The target was the RNA-binding protein KhpA from Acidimicrobiia, possibly just one domain of it: MSDAETTDPVVDEVVEDDAAAEGGEPAANAKSVLEYLVKQVVDDPEAVSVSTSEGRRGGIQLDVRVGEGDMGRVIGKRGRIAQSIRTVVRAAAVKDDTTVDIEFVD

The starting binder was this nanobody: QVQLQESGGGLVQPGGSLRLSCAASGFTFRFYAMRWYRQAPGEEREFVAFISGKGSYANYADSVKGRFTISRDNGKNTLYLQMNSLKPEDTAVYFCVAVDVNQDESWGQGTQVTVSS

Predicted starting complex, target first:
């Protein structure tokens, strides 16, 4: 993020992360990162989808669906891949000014 | 270390209002989402409200929507809960909760709100 702040009163600053990012898509950055990471570990990237809803404790819930046979690849041995994905996506959510819960849905 | 201290609780009649405050220290307040929880005697803790670190997003339990408003002042490191149209069922200890990026929660000590005729 660049805060081109400086300010001459007649110069419009570009605030890429504020109004435009959030007219309608909470957690857009976190969702994009989540989709990207999941698509890298599955056999059928075109079957990957992520949906957004309101979390039970506030924040945003992201539900991930994958194609037939791919859930094991996303979870990984002892859940290690899913945990790594959660860690990265949660960090990305800070830039969205959100808190996300991630669920891998059958 | 996260320190959270709630205040503003008390006794109020049904239909009344209270404003709770939570003073935060020991961490960079604006990086943390915040929650209010409450716990009535003999019950489990119940989610009340959530606000994001910059305050751009907030949501509420259905039981308090339209009556309670969560807000924050990142310049004063303070979280607020404005409670209007209070009902006896709102009687509880209210907890301020800080949420880090891993969604680990740090809890305050709580402040008692009693709504009684």
């Amino acid at each position: 993020m660049s805060d081109a702040e400086t300010t001459d009163p007649v110069v419009d600053e570009v605030v890429e992360d504020d109004a435009a990012a959030e007219g309608g898509e909470p957690a857009a950055n976190a969702k994009s990162v989540l989709e990207y990471l999941v698509k890298q570990v599955v056999d059928d990237p075109e079957a990957v989808s992520v949906s957004t809803s309101e979390g039970r404790r506030g924040g945003i819930q992201l539900d991930v669906r994958v194609g037939e046979g791919d859930m094991g690849r996303v979870i990984g041995k002892r859940g290690r891949i899913a945990q790594s994905i959660r860690t990265v996506v949660r960090a990305a959510a800070v830039k969205d000014d959100t808190t996300v819960d991630i669920e891998f849905v059958d | 270390q996260v320190q959270l201290q709630e205040s503003g609780g008390g006794l109020v009649q049904p239909g009344g209002s209270l404003r709770l405050s939570c003073a935060a220290s020991g961490f960079t307040f604006r990086f943390y989402a915040m929650r209010w929880y409450r716990q009535a005697p003999g019950e489990e803790r119940e989610f009340v409200a959530f606000i994001s670190g910059k305050g751009s997003y907030a949501n509420y339990a259905d039981s308090v929507k339209g009556r309670f408003t969560i807000s924050r002042d990142n310049g004063k490191n303070t979280l607020y809960l404005q409670m209007n149209s209070l009902k006896p069922e709102d009687t509880a200890v209210y907890f301020c909760v800080a949420v880090d990026v891993n969604q680990d929660e740090s809890w305050g000590q709580g402040t008692q709100v009693t709504v009684s005729s």

The site combined the target's Glu54–Gly59 stretch, a loop and strand running from Asp96 to Asp101, and helix residues Arg90 and Val94, with Pro26 nearby. The binder's CDR2 gathered around target Asp97 and Gly58–Gly59, while CDR3 reached Arg90 and Thr99–Asp101. Target Arg57 met binder Arg35, Phe47 and Glu105. Numbering is sequential along each chain, with no antibody scheme applied. Every structure and every effect on binding here was computationally predicted, not measured.

The first candidate was Gln103→Met in CDR3. The glutamine had rested on target Thr99 and hydrogen-bonded to Asp101 and the Val100 backbone. It scored level with the starting design, which remained the current lead. Methionine lost both bonds but lay against target Arg90 and Thr99, so nonpolar contact may have made up the difference.

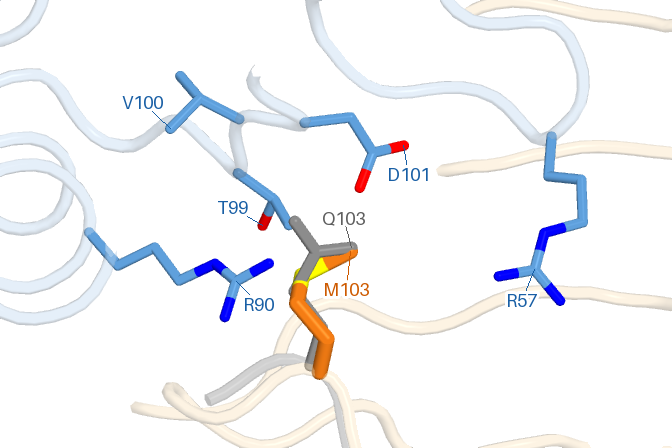
Gln103→Met near target Arg90 and Thr99–Asp101, with the old side chain gray, the new one orange and target residues blue. Here and below, any dashes link polar atoms that lie close in one sampled model; only those that persist from model to model count as bonds in the text.

Phe50→Trp enlarged a CDR2 ring that lay across target Gly58, Gly59 and Thr99. This also scored about even and was not kept. Tryptophan covered the same glycines and touched Thr98 in place of Thr99. Glycines leave their backbone exposed, and either flat ring could plausibly lie against it.

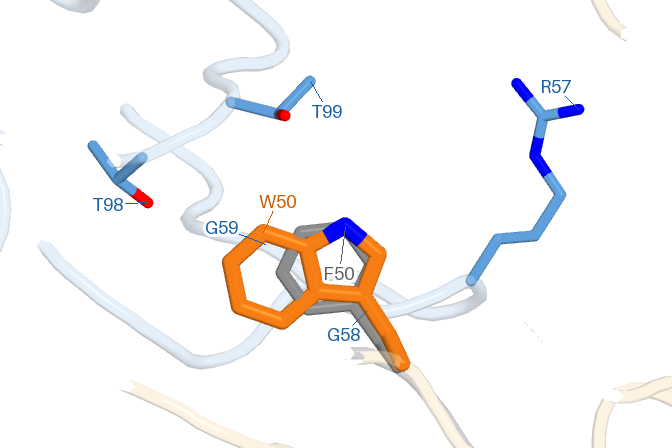
Phe50→Trp beside target Gly58, Gly59, Thr98 and Thr99, with the old binder overlaid on the new pose.

Next came Tyr57→Arg in CDR2, where the tyrosine had touched target Gly59 and Ile60 and hydrogen-bonded to the Gly59 backbone. The candidate scored above the current lead and replaced it. The arginine only grazed target Pro26, Asp97 and Thr98, but binder Asn59 now bonded to the Gly59 backbone. Positive charge near target Asp96 and Asp97 may have helped, though no salt bridge appeared.

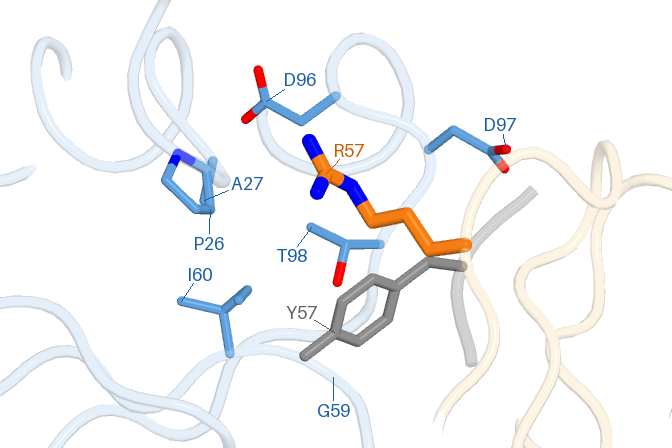
Tyr57→Arg among target Pro26, Gly59, Ile60 and Asp96–Thr98.

Phe50→Lys/Ser52→Thr/Gly53→Tyr altered the ring over the target's glycines and two residues bonded to its Asp97, serine to both side chain and backbone, glycine through its own backbone. The trio scored below the current lead. The binder took a different pose: Lys50 bonded to the target Arg57 backbone, Thr52 held only the Asp97 side chain, and Tyr53 touched Val94 and Asp97–Thr99. Losing the ring was a plausible cause, but the effects could not be separated.

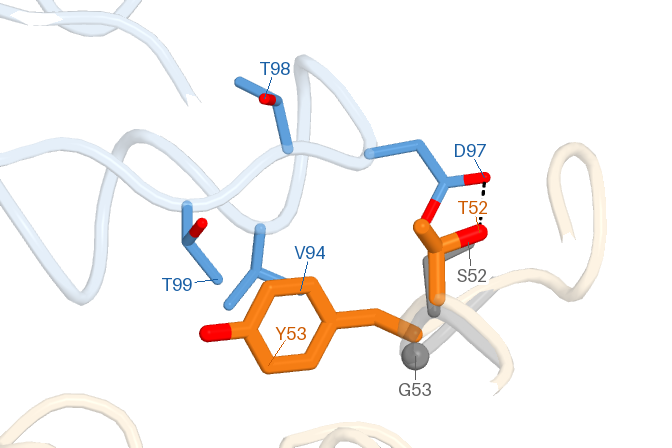
Gly53→Tyr and Ser52→Thr near target Val94 and Asp97–Thr99, with the old binder overlaid on the new pose.

Asp104→Asn removed a charge from a CDR3 residue with no lasting target contact. The score hardly moved, and the aspartate stayed. Asparagine also made no steady contact, which probably explained the indifference.

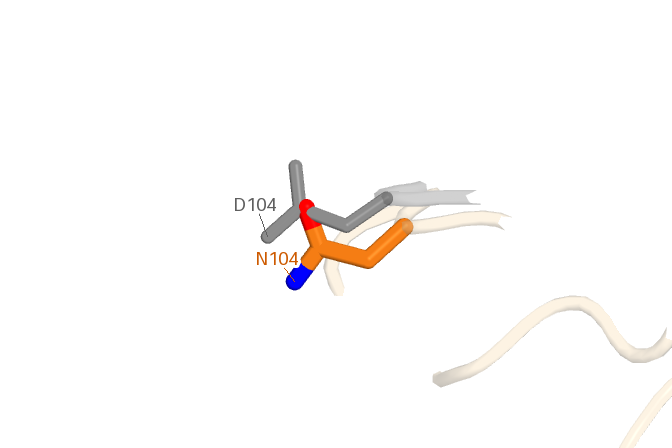
Asp104→Asn, with no target residue close enough to be drawn.

Phe50→Thr put a small, branched side chain where the ring met target Gly58, Gly59 and Thr99. It scored far below the current lead. No reliable binding arrangement emerged, suggesting that threonine could not supply the broad surface that phenylalanine and tryptophan had offered.

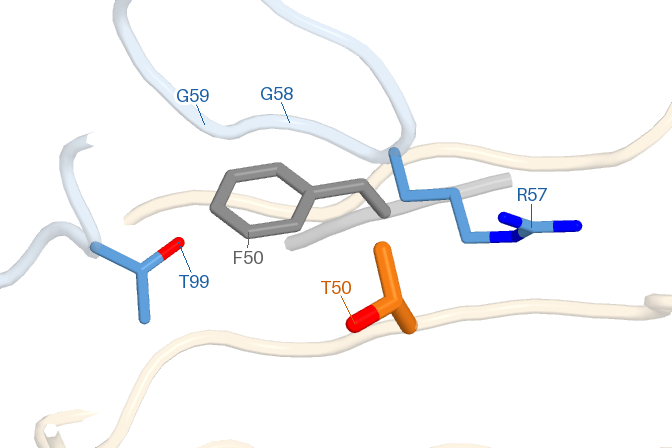
Phe50→Thr by target Arg57–Gly59 and Thr99.

Asn59→Tyr changed a CDR2 residue that touched target Glu54 and Gly58 and hydrogen-bonded to Glu54 and the Gly59 backbone. This one came in below the current lead. Tyrosine kept the packing but lost both bonds, and the pose shifted, with binder Tyr37 now bonding to target Arg57. A compact amide probably suited this spot better than a bulky ring.

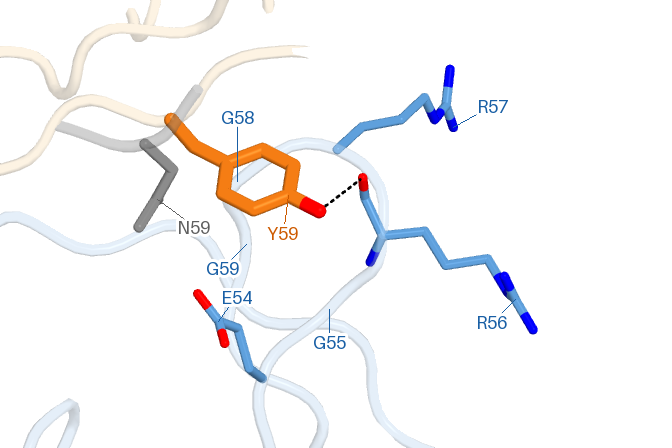
Asn59→Tyr alongside target Glu54–Gly59.

Arg30→Ser/Gly53→Ala/Ala58→Thr combined one CDR1 change with two in CDR2. Of the old residues, only Gly53 had a steady contact, its backbone bond to target Asp97. The combination scored above the current lead, and all three changes were carried forward. Ala53 kept that bond, Ser30 and Thr58 made no steady contact, and binder Gln103 gained contact with target Arg90. A less flexible CDR2 was one possible explanation, but this candidate alone could not assign credit.

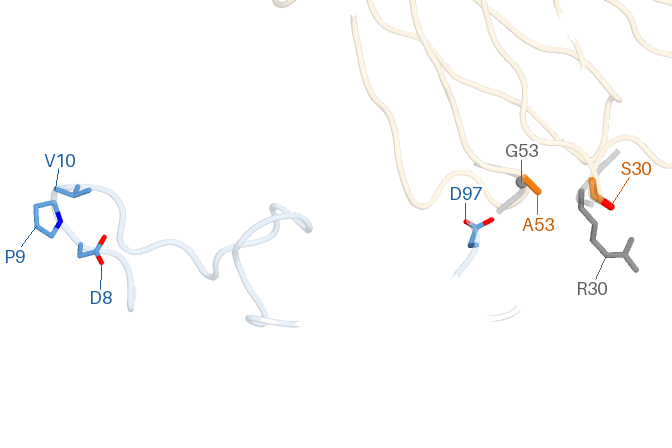
Gly53→Ala and Arg30→Ser with target Asp97 and Asp8–Val10.

With Phe50→Ser, a short hydroxyl side chain took the ring's place over target Gly58, Gly59 and Thr99. The score fell far below the current lead's. Serine bonded to the target Arg57 backbone, but binder Ser52 and Asn59 lost their bonds to the Asp97 and Gly59 backbones, and Gln103 left Arg90. The ring seemed to help seat the surrounding interface too.

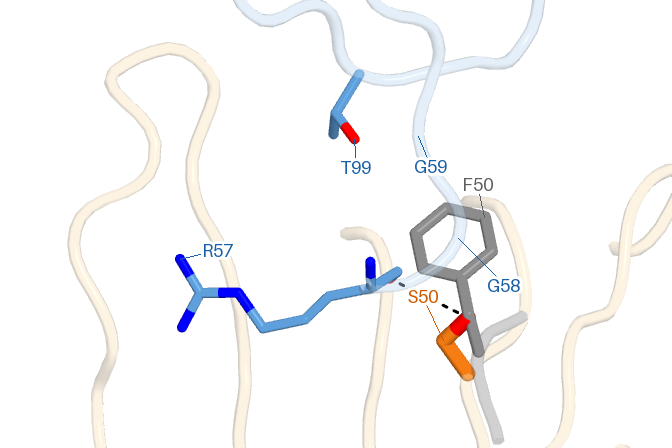
Phe50→Ser next to target Arg57–Gly59 and Thr99.

Phe50→Met/Ser52→Asn/Arg57→Phe replaced the binder's glycine-covering ring, a serine bonded to target Asp97, and an arginine that by then rested on target Pro26. It scored far below the current lead. There was no dependable pose to inspect. Disturbing both the ring and the Asp97 contacts may have been too much, though no single change could be blamed.

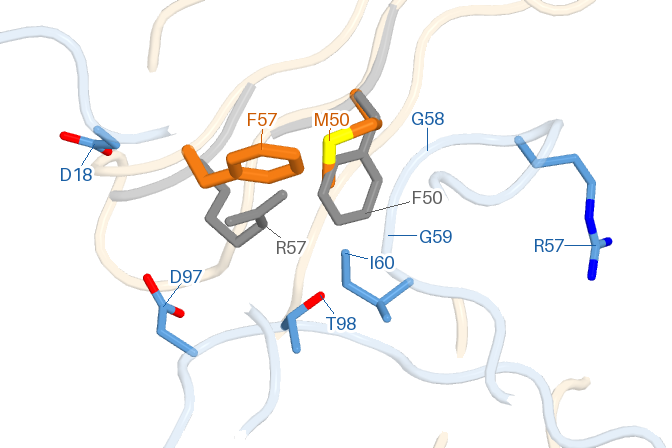
Arg57→Phe and Phe50→Met overlaid on the earlier pose, near target Arg57–Ile60, Asp97 and Thr98.

Gln103→Lys added a positive charge where glutamine touched target Arg90 and bonded to the Val100 backbone. This candidate landed far below the current lead. Lysine formed a salt bridge with target Asp101 and still touched Arg90, but the Val100 bond went, as did binder Phe50's contact with Thr99 and Asn59's bond to Gly59. Since neutral methionine had been tolerated, charge beside Arg90 may have been the trouble.

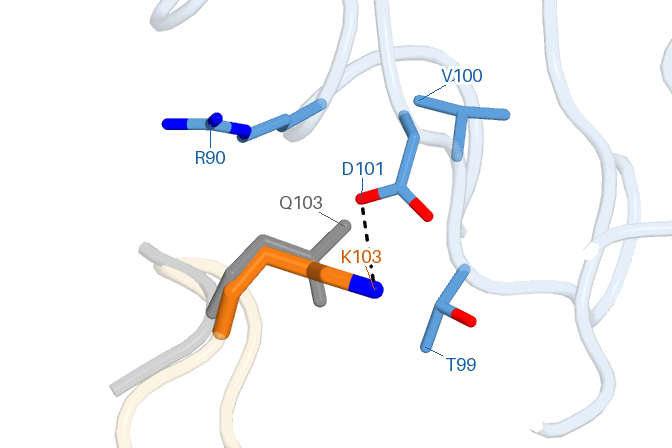
Gln103→Lys among target Arg90 and Thr99–Asp101.

Arg35→Ala/Arg57→Tyr/Gln103→Leu spanned all three CDRs. Binder Arg35 had lain against target Arg57, despite their like charges, and bonded to its backbone. Binder Arg57 had touched Pro26, and Gln103 had contacted Arg90 and Val100. The result scored far below the current lead, and the complex could not be modelled with confidence. Losing Arg35's bond may have mattered, but the candidate also undid the earlier gain at position 57 and removed the amide at 103.

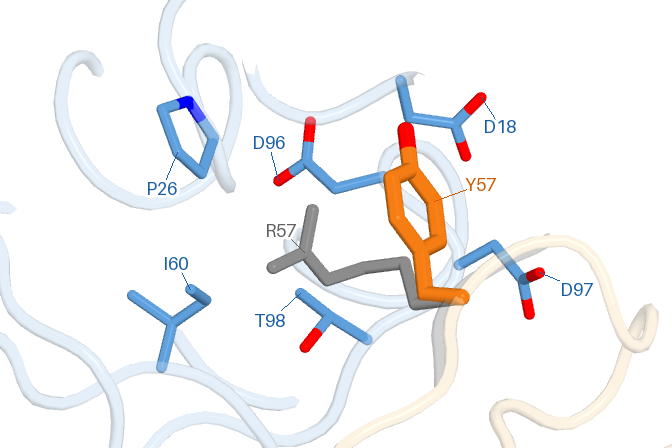
Arg57→Tyr overlaid on the earlier pose, near target Pro26, Ile60 and Asp96–Thr98.

In Ala53→Arg/Asn59→His/Val101→Lys, the alanine had bonded through its backbone to target Asp97, the asparagine had held Glu54, Gly58 and Gly59, and the valine had brushed the Arg90–Val94 helix. Together they scored far below the current lead. Arg53 added a bond to the target Thr98 backbone, His59 bonded to Glu54 and the Gly55 and Arg56 backbones, and Lys101 only skimmed Arg90. However, the bonds to the Gly59 backbone and from binder Ser52 to the Asp97 backbone vanished, and Phe50 left Thr99. The new bonds apparently did not compensate for the disturbed fit.

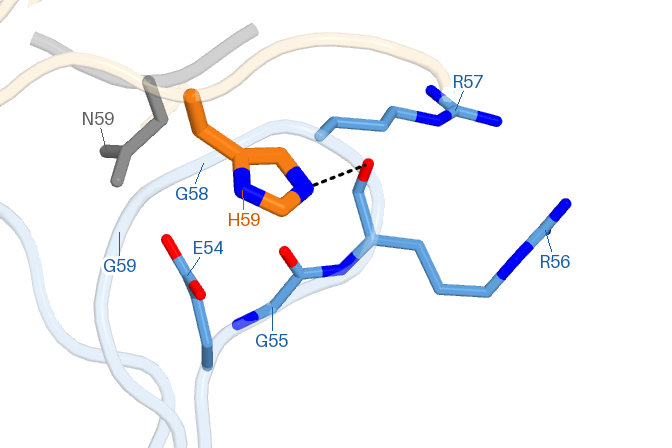
Asn59→His alongside target Glu54–Gly59.

Phe50→Gln offered a flexible amide in place of the ring on target Gly58, Gly59 and Thr99. Its score was far below the current lead's, with no trustworthy pose. Glutamine was longer than serine or threonine yet failed to restore the fit, pointing to a need for a flat aromatic face.

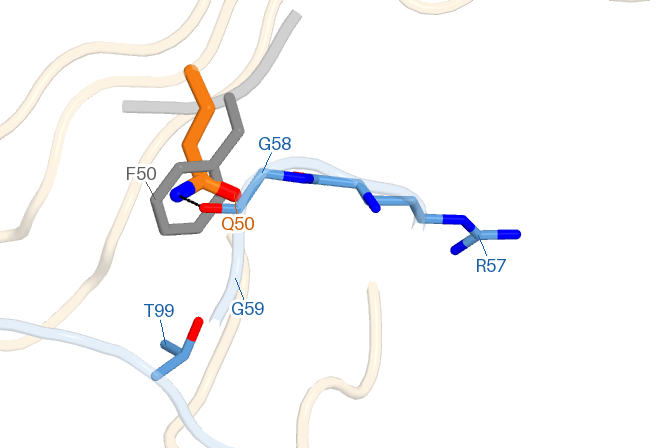
Phe50→Gln near target Arg57–Gly59 and Thr99.

Gly55→Lys/Arg57→Asn/Asn102→Leu involved the binder's periphery: the glycine had skimmed target Asp97, the arginine had touched Pro26, and the asparagine had grazed Arg90. The candidate roughly tied with the current lead and was not adopted. All three new residues made only glancing contact, while binder Phe47 gained contact with target Gly58 and Val101 with Val94. Arginine thus appeared replaceable at binder position 57, although Lys55 may have supplied the missing charge.

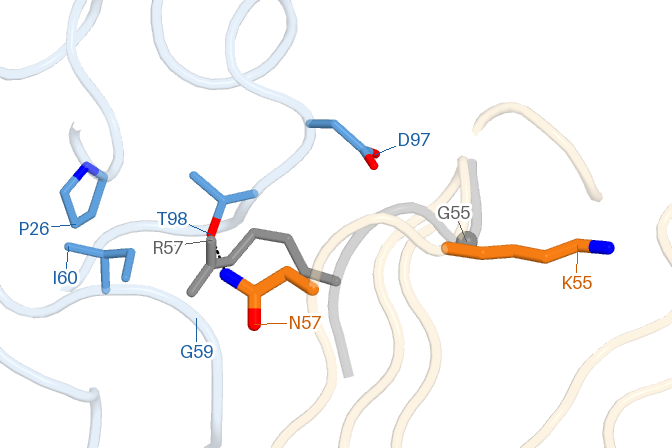
Arg57→Asn and Gly55→Lys near target Pro26, Gly59, Ile60, Asp97 and Thr98.

Gln103→Asn shortened the side chain that touched target Arg90 and bonded to the Val100 backbone. It scored above its parent and became the current lead. Asparagine gave up Arg90 and hydrogen-bonded to both Asp101 and the Val100 backbone. The starting glutamine had made those bonds too, so the advantage may have come from making them with a shorter, less flexible side chain.

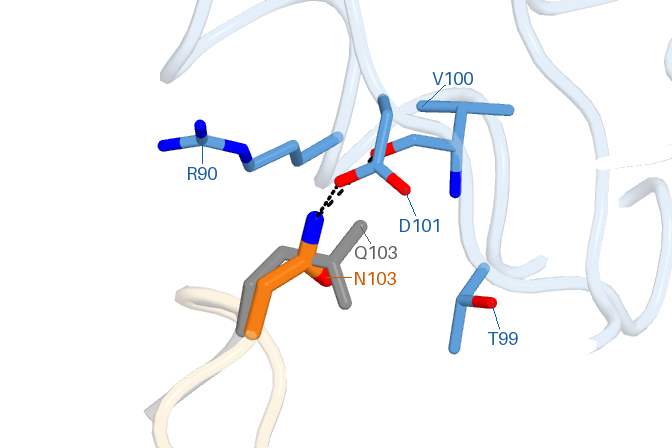
Gln103→Asn by target Arg90 and Thr99–Asp101.

Ala53→Gly removed the methyl from a residue whose backbone bonded to target Asp97. The reversion scored below the current lead, so alanine stayed. Glycine kept the bond and binder Phe50 gained contact with target Arg57, so the contacts did not explain the drop. This isolated a benefit of Ala53, perhaps from restricting the loop's motion.

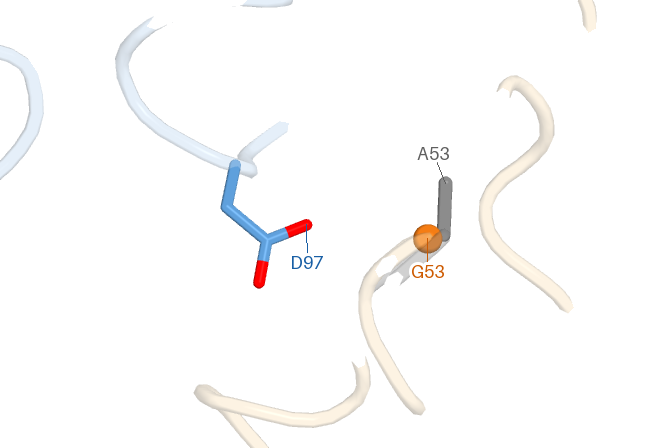
Ala53→Gly beside target Asp97.

The best design overall carried Arg30→Ser/Gly53→Ala/Tyr57→Arg/Ala58→Thr/Gln103→Asn and scored far above the start, with a confidently predicted interface: QVQLQESGGGLVQPGGSLRLSCAASGFTFSFYAMRWYRQAPGEEREFVAFISAKGSRTNYADSVKGRFTISRDNGKNTLYLQMNSLKPEDTAVYFCVAVDVNNDESWGQGTQVTVSS

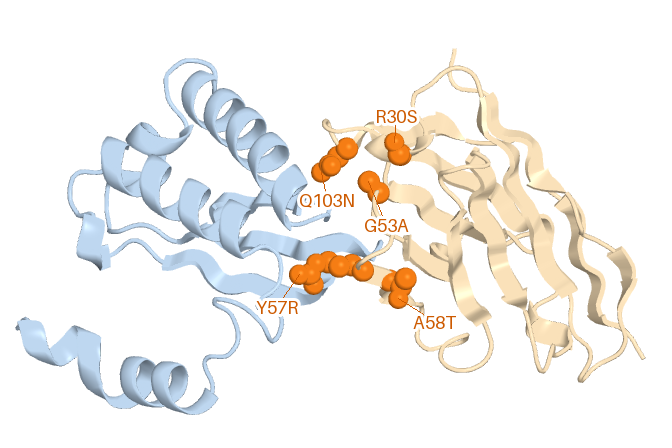
The whole final complex, with the target pale blue, the binder pale orange and side chains differing from the start as orange spheres.

For this target, the predictions favored an aromatic ring at binder position 50, phenylalanine or tryptophan, over target Gly58 and Gly59. Beside it, they favored a CDR2 loop wrapping target Asp97 in hydrogen bonds from Ser52, Ser56 and the backbones of residues 53, 54 and 56, with alanine preferred to glycine at 53. Small neutral amides did best at binder 59, facing the target Gly59 backbone, and at 103, facing Val100 and Asp101. Arginine was preferred to tyrosine at binder 57, though it did not seem essential. Binder Arg35, Phe47 and Glu105 surrounded target Arg57 in the final model, with Glu105 forming a salt bridge, but none was tested alone.

The predictions argued against polar, nonaromatic residues at binder 50, tyrosine at 59 and lysine at 103 beside target Arg90. A new hydrogen bond or salt bridge did not improve predicted binding when it came at the expense of the fit along the target's glycines and Asp97–Thr99 loop.